Engineer: The target is a bacterial DUF302 domain-containing protein: MDFDYTTTSSKDFDQAVQAVQDEVVKAGMRVLHIHDVQETLGNKGFKREPFKIIEFCNAKDAYDFLKIDIKIGLCLPCKINVYIKDGPASAEASAGKQTFISAMRPIILPQFFPDADFGERPKEIDQIIQGIVNNAK

The starting design is a 68-residue minibinder: SNFFDYKEMLKDDAIQIFLANFMVSYEFVKDFLKDEDPEERERKLEEFERLMEEFYERFKEILRKAKQ

Folding the sequences together gives this model.
Amino acid sequence: MDFDYTTTSSKDFDQAVQAVQDEVVKAGMRVLHIHDVQETLGNKGFKREPFKIIEFCNAKDAYDFLKIDIKIGLCLPCKINVYIKDGPASAEASAGKQTFISAMRPIILPQFFPDADFGERPKEIDQIIQGIVNNAK
Amino acid sequence: SNFFDYKEMLKDDAIQIFLANFMVSYEFVKDFLKDEDPEERERKLEEFERLMEEFYERFKEILRKAKQ
């Protein structure tokens, strides 16, 4: 089962984060928050490479769907991950760090909750996210 | 909540991304419910937490099978 849509980017980490934000705005949506997961984990004593989550939505639509069924909150708001992943550790000097852009795919939710009525929202979110990721990479 | 176990988040990139994304959804739903009656808010949040835990357990099972 394919839980995510993941791609590499030729941009460095900060450039990729900015590109995702720019594409969100170009798509007519609003960035709500950028979550610094490296910082959150660091505050708990755990180290990792940079990782940010760009949270965005058309806020009116998101809240309207939550009024109908709180289960849609499992895929809301829209989220895109930007993170650095190390190459093989056996040759650090030759291993490249790579920028990844990824999103969890909300189209899996109907498979896990077949009795819930998500309507077309998971497909709509999935298409929006894929468009943004493809344009930002 | 016990689904925000940071030690579990460090085991696997897929688990880490999943749990980090769920923390964002949880905070979003909390904000959505901020103006609800406090008792109703608590009941709805408990329901959402159970849904998140159910989804996480299913995700872990699928991930475990994929590694076999």
């Amino acid at each position: 089962m394919d839980f995510d849509y993941t791609t590499t980017s030729s941009k460095d980490f900060d450039q990729a984060v900015q590109a995702v934000q720019d594409e969100v705005v170009k798509a007519g949506m609003r960035v709500l928050h950028i979550h610094d997961v490296q910082e959150t984990l660091g505050n708990k004593g755990f180290k990792r490479e940079p990782f940010k989550i760009i949270e965005f939505c058309n806020a009116k639509d998101a809240y309207d769907f939550l009024k109908i069924d709180i289960k849609i909150g499992l895929c809301l708001p829209c989220k895109i991950n930007v993170y650095i992943k190390d190459g093989p550790a056996s040759a650090e000097a030759s291993a490249g760090k790579q920028t990844f852009i990824s999103a969890m795919r909300p189209i899996i939710l109907p498979q896990f909750f077949p009795d819930a009525d998500f309507g077309e929202r998971p497909k709509e979110i999935d298409q929006i996210i894929q468009g943004i990721v493809n344009n930002a990479k | 909540s016990n689904f925000f176990d940071y030690k579990e988040m460090l085991k696997d990139d897929a688990i880490q991304i999943f749990l980090a994304n769920f923390m964002v959804s949880y905070e979003f739903v909390k904000d959505f419910l901020k103006d609800e009656d406090p008792e109703e808010r608590e009941r709805k949040l408990e329901e959402f937490e159970r849904l998140m835990e159910e989804f996480y357990e299913r995700f872990k099972e699928i991930l475990r099978k994929a590694k076999q």

How does it sit?

Analyst: Helix 2 lies across the target's strands and reaches a helical patch. Helix 3 covers a largely nonpolar surface around target Leu74 and Phe112, while helix 1 meets target Phe46. These structures and all outcomes are computed, not measured.

Engineer: The start is our reference, and the first step is Ser25Gln with Phe55Leu. Ser25 hydrogen-bonds to target Lys79 and the backbone of Gly73 and Leu76; Phe55 touches target Leu74, Ile108, Leu109, Phe112 and Phe113. What happens to binding?

Analyst: Predicted binding becomes far weaker, with no reliable pose. Glutamine may be too long or leucine too small.

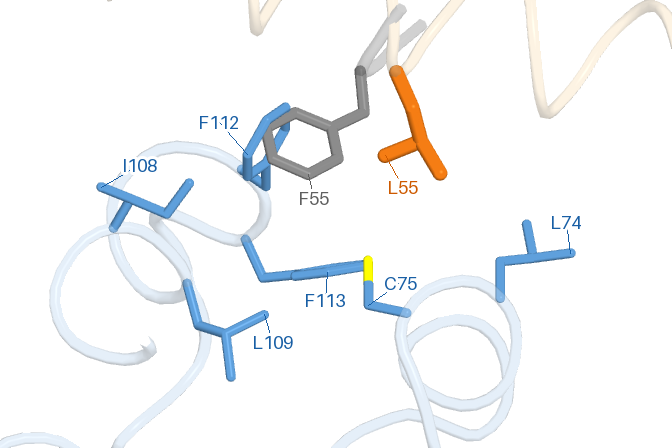
Phe55Leu near target Leu74, Ile108 and Phe112, with the old side chain gray, the new one orange and target residues blue. Throughout, dashed lines are the polar contacts of just the one model drawn; the discussion ignores those that don't recur across predictions.

Engineer: Next come Asn21Val and Leu51Gly. Asn21 hydrogen-bonds to target Asn81, and Leu51 meets target Lys71, Leu74 and Phe113. What is the outlook for complex formation?

Analyst: It is predicted to be strongly disfavoured, and placement is uncertain. Valine cannot make that hydrogen bond, and glycine may loosen helix 3.

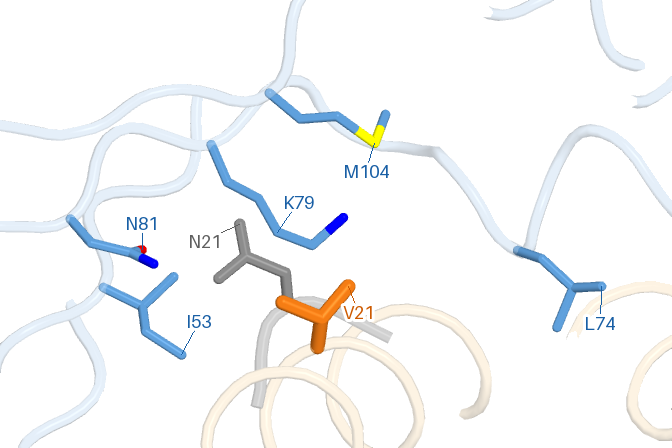
Asn21Val near target Lys79, Asn81 and Met104.

Engineer: Now Asn21Val comes with Ile17Ser, where isoleucine rests against target Phe51 and Tyr83. Is the association less stable?

Analyst: Yes, it is predicted to be much less stable, with no dependable arrangement. Serine probably sacrifices nonpolar contact. Val21 features in two poor variants, though never alone.

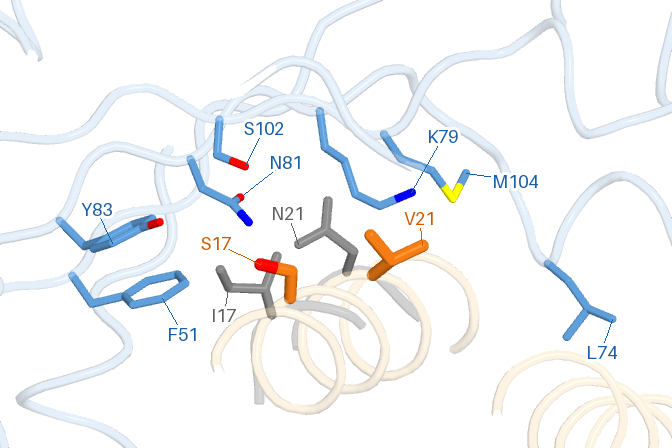
Asn21Val and Ile17Ser near target Phe51, Asn81 and Tyr83.

Engineer: Take Leu10Met with Asp13Glu. Leu10 touches target Phe46, and Asp13 forms a salt bridge with target Lys85. Would the grip strengthen?

Analyst: Yes, predicted binding strengthens, and this becomes the reference. Met10 adds target Leu41, while Glu13 pairs with target Arg48 instead. Longer reach may help at either position.

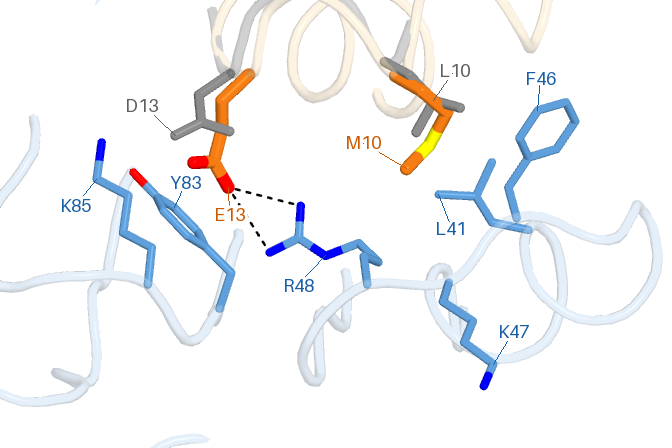
Leu10Met and Asp13Glu near target Leu41, Phe46, Arg48 and Lys85.

Engineer: Consider Val24Lys with Phe48Leu. Val24 nestles among target His35, Ile53, Glu55, Pro77 and Lys79; Phe48 covers target Ile70, Gly73 and Leu74. What is the consequence for binding?

Analyst: It is expected to be far weaker, and no convincing pose emerges. Lysine probably crowds valine's site, while leucine may cover less surface.

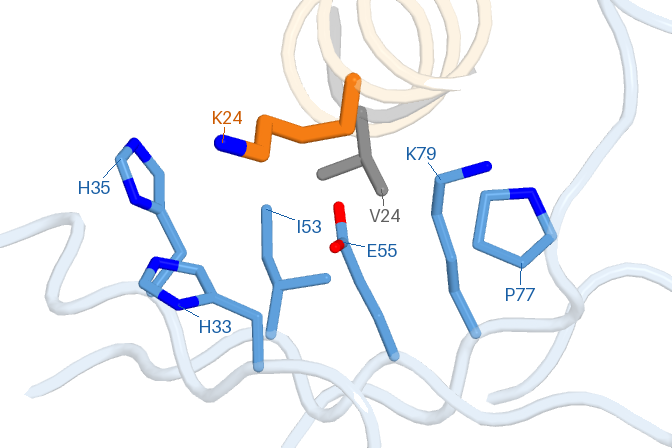
Val24Lys among target His35, Ile53, Glu55 and Lys79.

Engineer: Then Ser25Met with Phe32Trp. Ser25 has its hydrogen bonds, and Phe32 lies against target Tyr63, Leu66 and Lys67. How should complex formation respond?

Analyst: It is predicted to be heavily disfavoured, without a trustworthy pose. Methionine lacks serine's hydroxyl, and either larger side chain could clash.

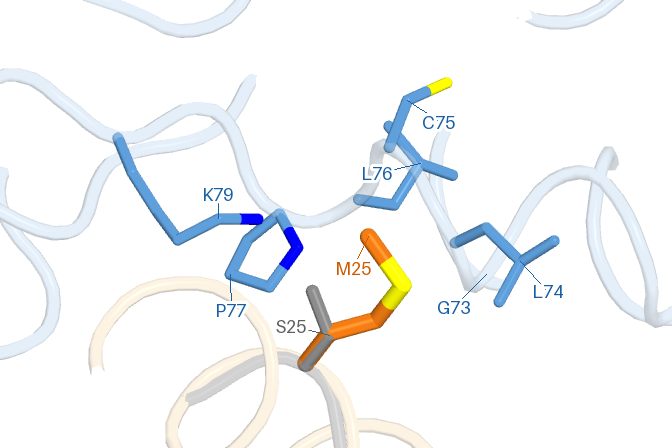
Ser25Met, laid onto the earlier design's pose, near target Gly73, Leu76 and Lys79.

Engineer: Now Phe55Leu with Arg58Met. Phe55 sits in the nonpolar patch, and Arg58 touches target Phe112 and hydrogen-bonds to its backbone. Does the association lose stability?

Analyst: Yes, modelled stability falls sharply, leaving the pose unresolved. Both Leu55 variants fare badly, suggesting the patch needs a large ring, though neither isolates that substitution.

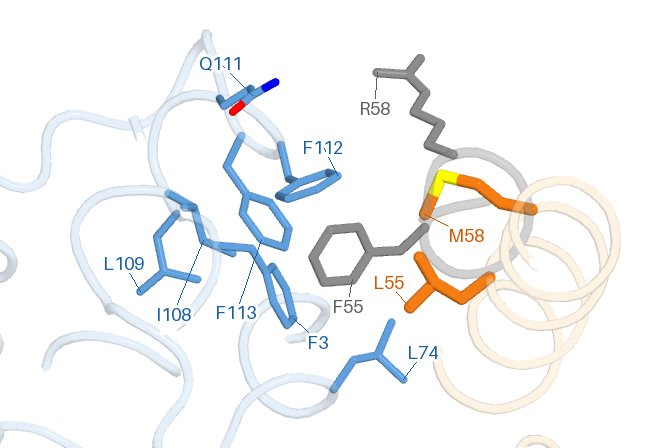
Phe55Leu and Arg58Met near target Phe3, Leu109, Phe112 and Phe113.

Engineer: Ile17Phe and Phe32Glu alter the residues against target Phe51 and Tyr83, and against target Tyr63, Leu66 and Lys67, respectively. Would the binder hold more tightly?

Analyst: No, the predicted grip is far weaker. Phe17 keeps both neighbours, but Glu32 retains only target Leu66. The binder also loses Glu13's salt bridge and Ser25's bond to target Gly73. Glutamate probably replaces the ring's broad surface poorly, though Phe17's bulk may contribute.

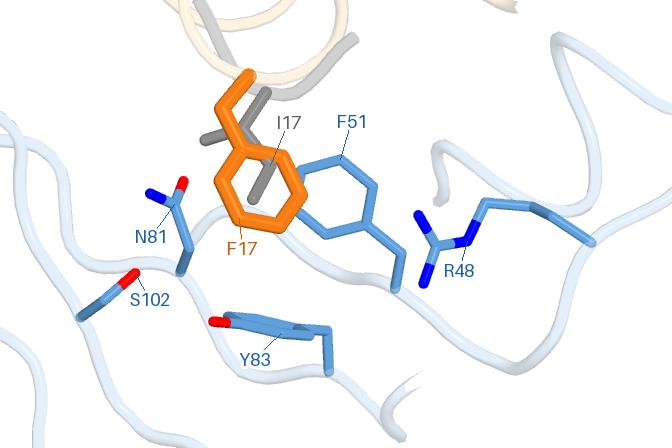
Ile17Phe near target Arg48, Phe51 and Tyr83.

Engineer: Next are Leu51Ala and Ile62Met. Leu51 meets target Lys71, Leu74 and Phe113, and Ile62 meets target Phe112. What does that do to binding?

Analyst: Predicted binding becomes stronger, making this the reference. Ala51 keeps target Lys71 and Phe113, and Met62 reaches target Phe3. Binder Phe32 and Leu33 gain target Ile70. Alanine, small but helix-friendly unlike glycine, may let the helices settle, although Met62 could equally be responsible.

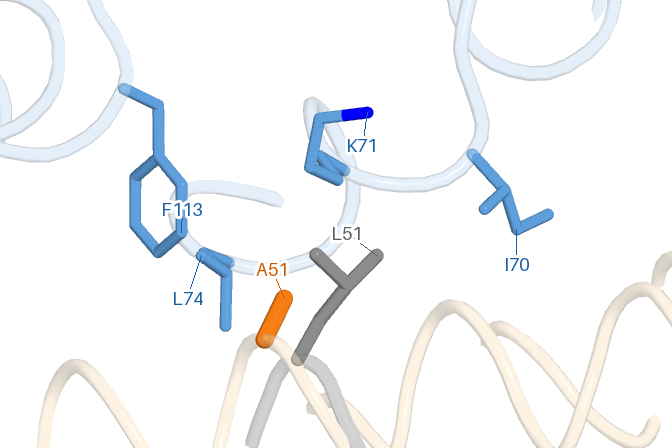
Leu51Ala near target Lys71, Leu74 and Phe113.

Engineer: Take Ser25Phe with Asp31Tyr. Ser25 bonds to the target's backbone and Lys79, and Asp31 hydrogen-bonds to target Tyr63. What is the forecast for complex formation?

Analyst: It is predicted to be strongly disfavoured, with no credible placement. Every larger residue tried at binder position 25 accompanies a steep drop, suggesting a tight polar site, though each comes with another substitution.

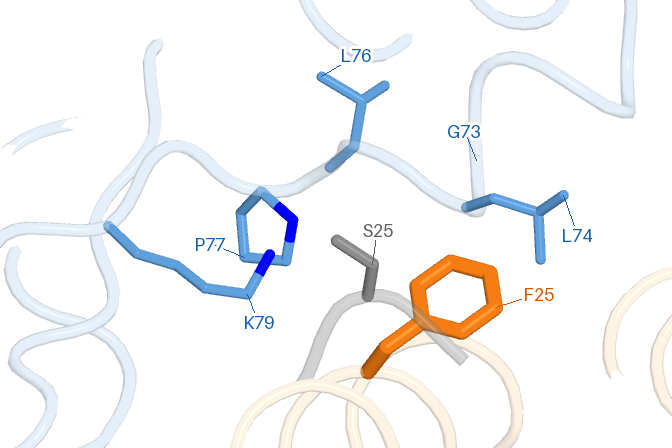
Ser25Phe near target Gly73, Leu76 and Lys79.

Engineer: Now Arg58Thr and Phe59Pro, where the old residues touch target Phe112 and Phe3, respectively. Is the association destabilised?

Analyst: Yes, it is computed to be less stable. Both contacts persist, while target Phe3 trades binder Phe55 for Phe18. Proline may distort helix 3.

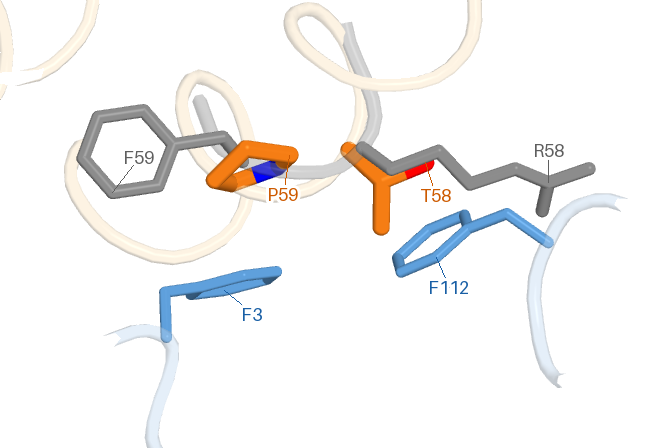
Arg58Thr and Phe59Pro beside target Phe3 and Phe112.

Engineer: Consider Phe22Met with Arg58Ile. Phe22 contacts target Leu74 and Met104, and Arg58 leans on target Phe112. Would these strengthen the grip?

Analyst: Yes, modelled binding strengthens, and the reference takes both. Met22 only grazes target Leu74, while Ile58 meets target Phe112 and Phe113. Binder Glu13 gains a hydrogen bond to the backbone of target Asp86. Isoleucine plausibly suits the aromatic patch, but its share is unclear.

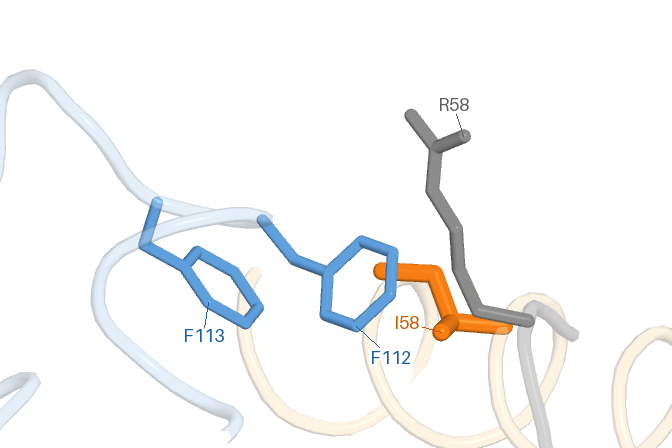
Arg58Ile beside target Phe112 and Phe113.

Engineer: Then Val29Ile with Ile58Arg. Val29 touches target Ile70, and Ile58 has those aromatic neighbours. How does binding change?

Analyst: Predicted binding is about the same, so the reference stays. Ile29 adds target Leu66 and Gly73, and Arg58 bonds to target Phe112's backbone, but binder Asp31 loses its hydrogen bond. The effects may cancel, or both may be small.

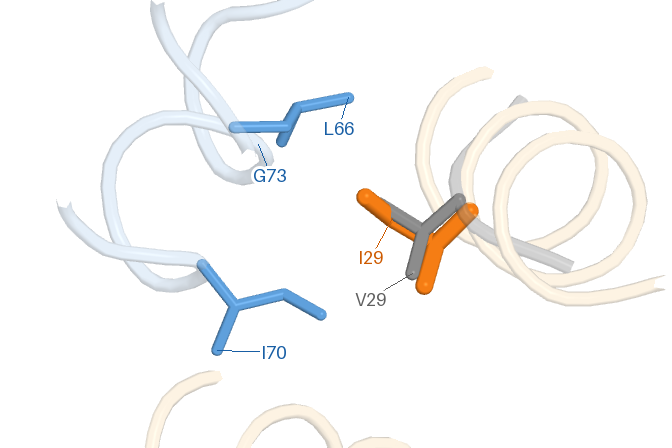
Val29Ile near target Leu66, Ile70 and Gly73.

Engineer: Next, Tyr6Gln with Val24Arg. Tyr6 lies against target Leu41, Lys44 and Phe46, and Val24 fills its site by target Ile53. What is expected for complex formation?

Analyst: It is predicted to be greatly disfavoured. Arg24 forms a salt bridge with target Glu55, but the pose shifts, Gln6 finds no lasting contact and binder Met10 loses its partners. The charge pair seemingly cannot repay the lost packing.

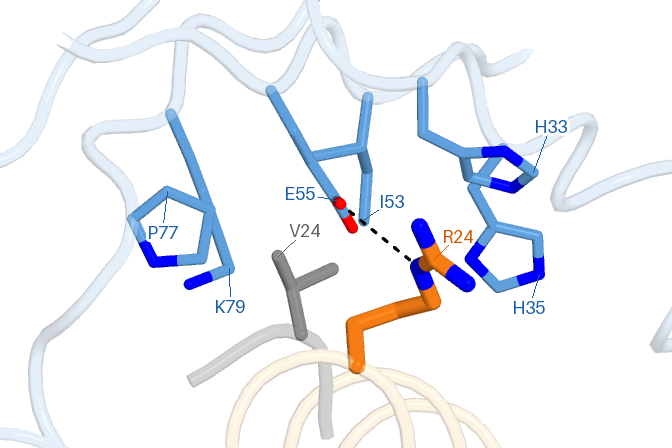
Val24Arg near target His33, Ile53 and Glu55.

Engineer: Take Glu13Tyr with Met52Tyr. Glu13 engages target Arg48, Tyr83, Lys85 and Asp86, while Met52 just brushes target Leu74. Does the association become less stable?

Analyst: Yes, predicted stability drops. Tyr13 keeps only target Lys85, and Tyr52 remains peripheral. Losing glutamate's salt bridge and backbone hydrogen bond is the likelier cause.

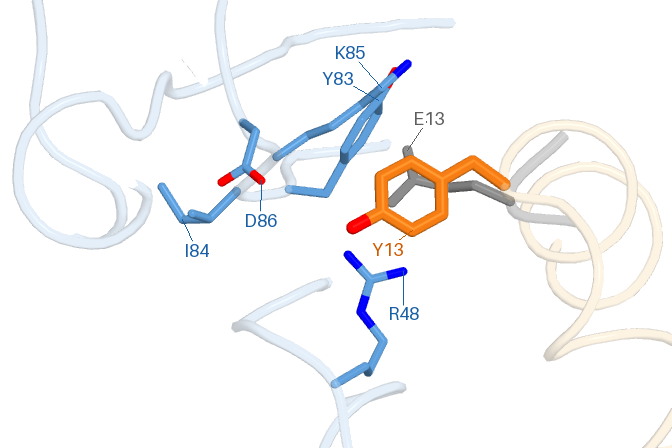
Glu13Tyr near target Arg48, Lys85 and Asp86.

Engineer: Now Val24Ser with Ala51Leu. Val24 sits among target His35, Ile53, Glu55, Pro77 and Lys79; Ala51 touches target Lys71 and Leu74. Would the grip tighten?

Analyst: No, the predicted grip weakens. Ser24 hydrogen-bonds to target Glu55 and keeps Lys79 but loses the others, while Leu51 swaps target Leu74 for Phe113. Serine may underfill its site, and leucine may undo the earlier settling, since binder Phe32 and Leu33 lose target Ile70.

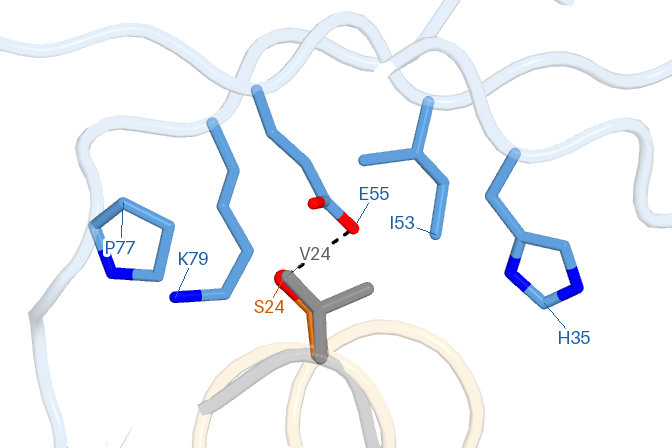
Val24Ser among target Ile53, Glu55 and Lys79.

Engineer: Which design ranks best overall?

Analyst: The reference carrying Leu10Met, Asp13Glu, Phe22Met, Leu51Ala, Arg58Ile and Ile62Met ranks far above the start, with a confidently predicted interface: SNFFDYKEMMKDEAIQIFLANMMVSYEFVKDFLKDEDPEERERKLEEFERAMEEFYEIFKEMLRKAKQ

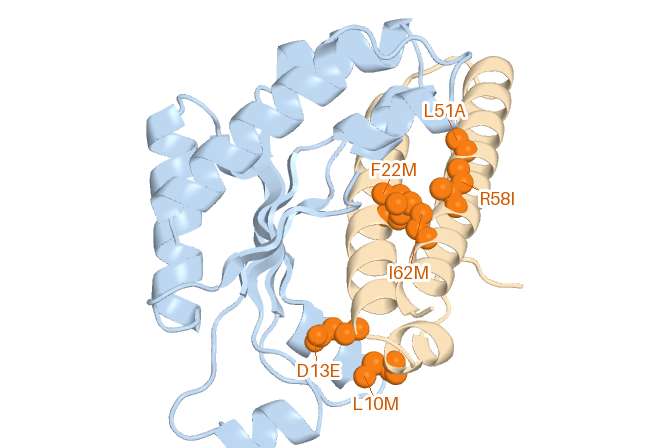
The whole final complex, with the target pale blue, the binder pale orange and side chains that differ from the start as orange spheres.

Engineer: What does this target want from a binder?

Analyst: Substitutions come in pairs, so single-position preferences are inferences. On binder helix 2, the predictions favour small, polar Ser25, compact, nonpolar Val24, hydrogen-bonding Asn21 and acidic Glu13, with Ile17 and aromatic Phe32 supplying nonpolar surface. Phe28 makes broad contact but is never varied.

On helix 3, they favour rings at 48 and 55, alanine at 51 and methionine at 62, while 58 appears to accept isoleucine or arginine. On helix 1, they favour Tyr6 and Met10 against target Leu41 and Phe46. They argue against bulk at binder position 25, long charged residues at 24, glutamate at 32, leucine at 55, and glycine or proline within helix 3.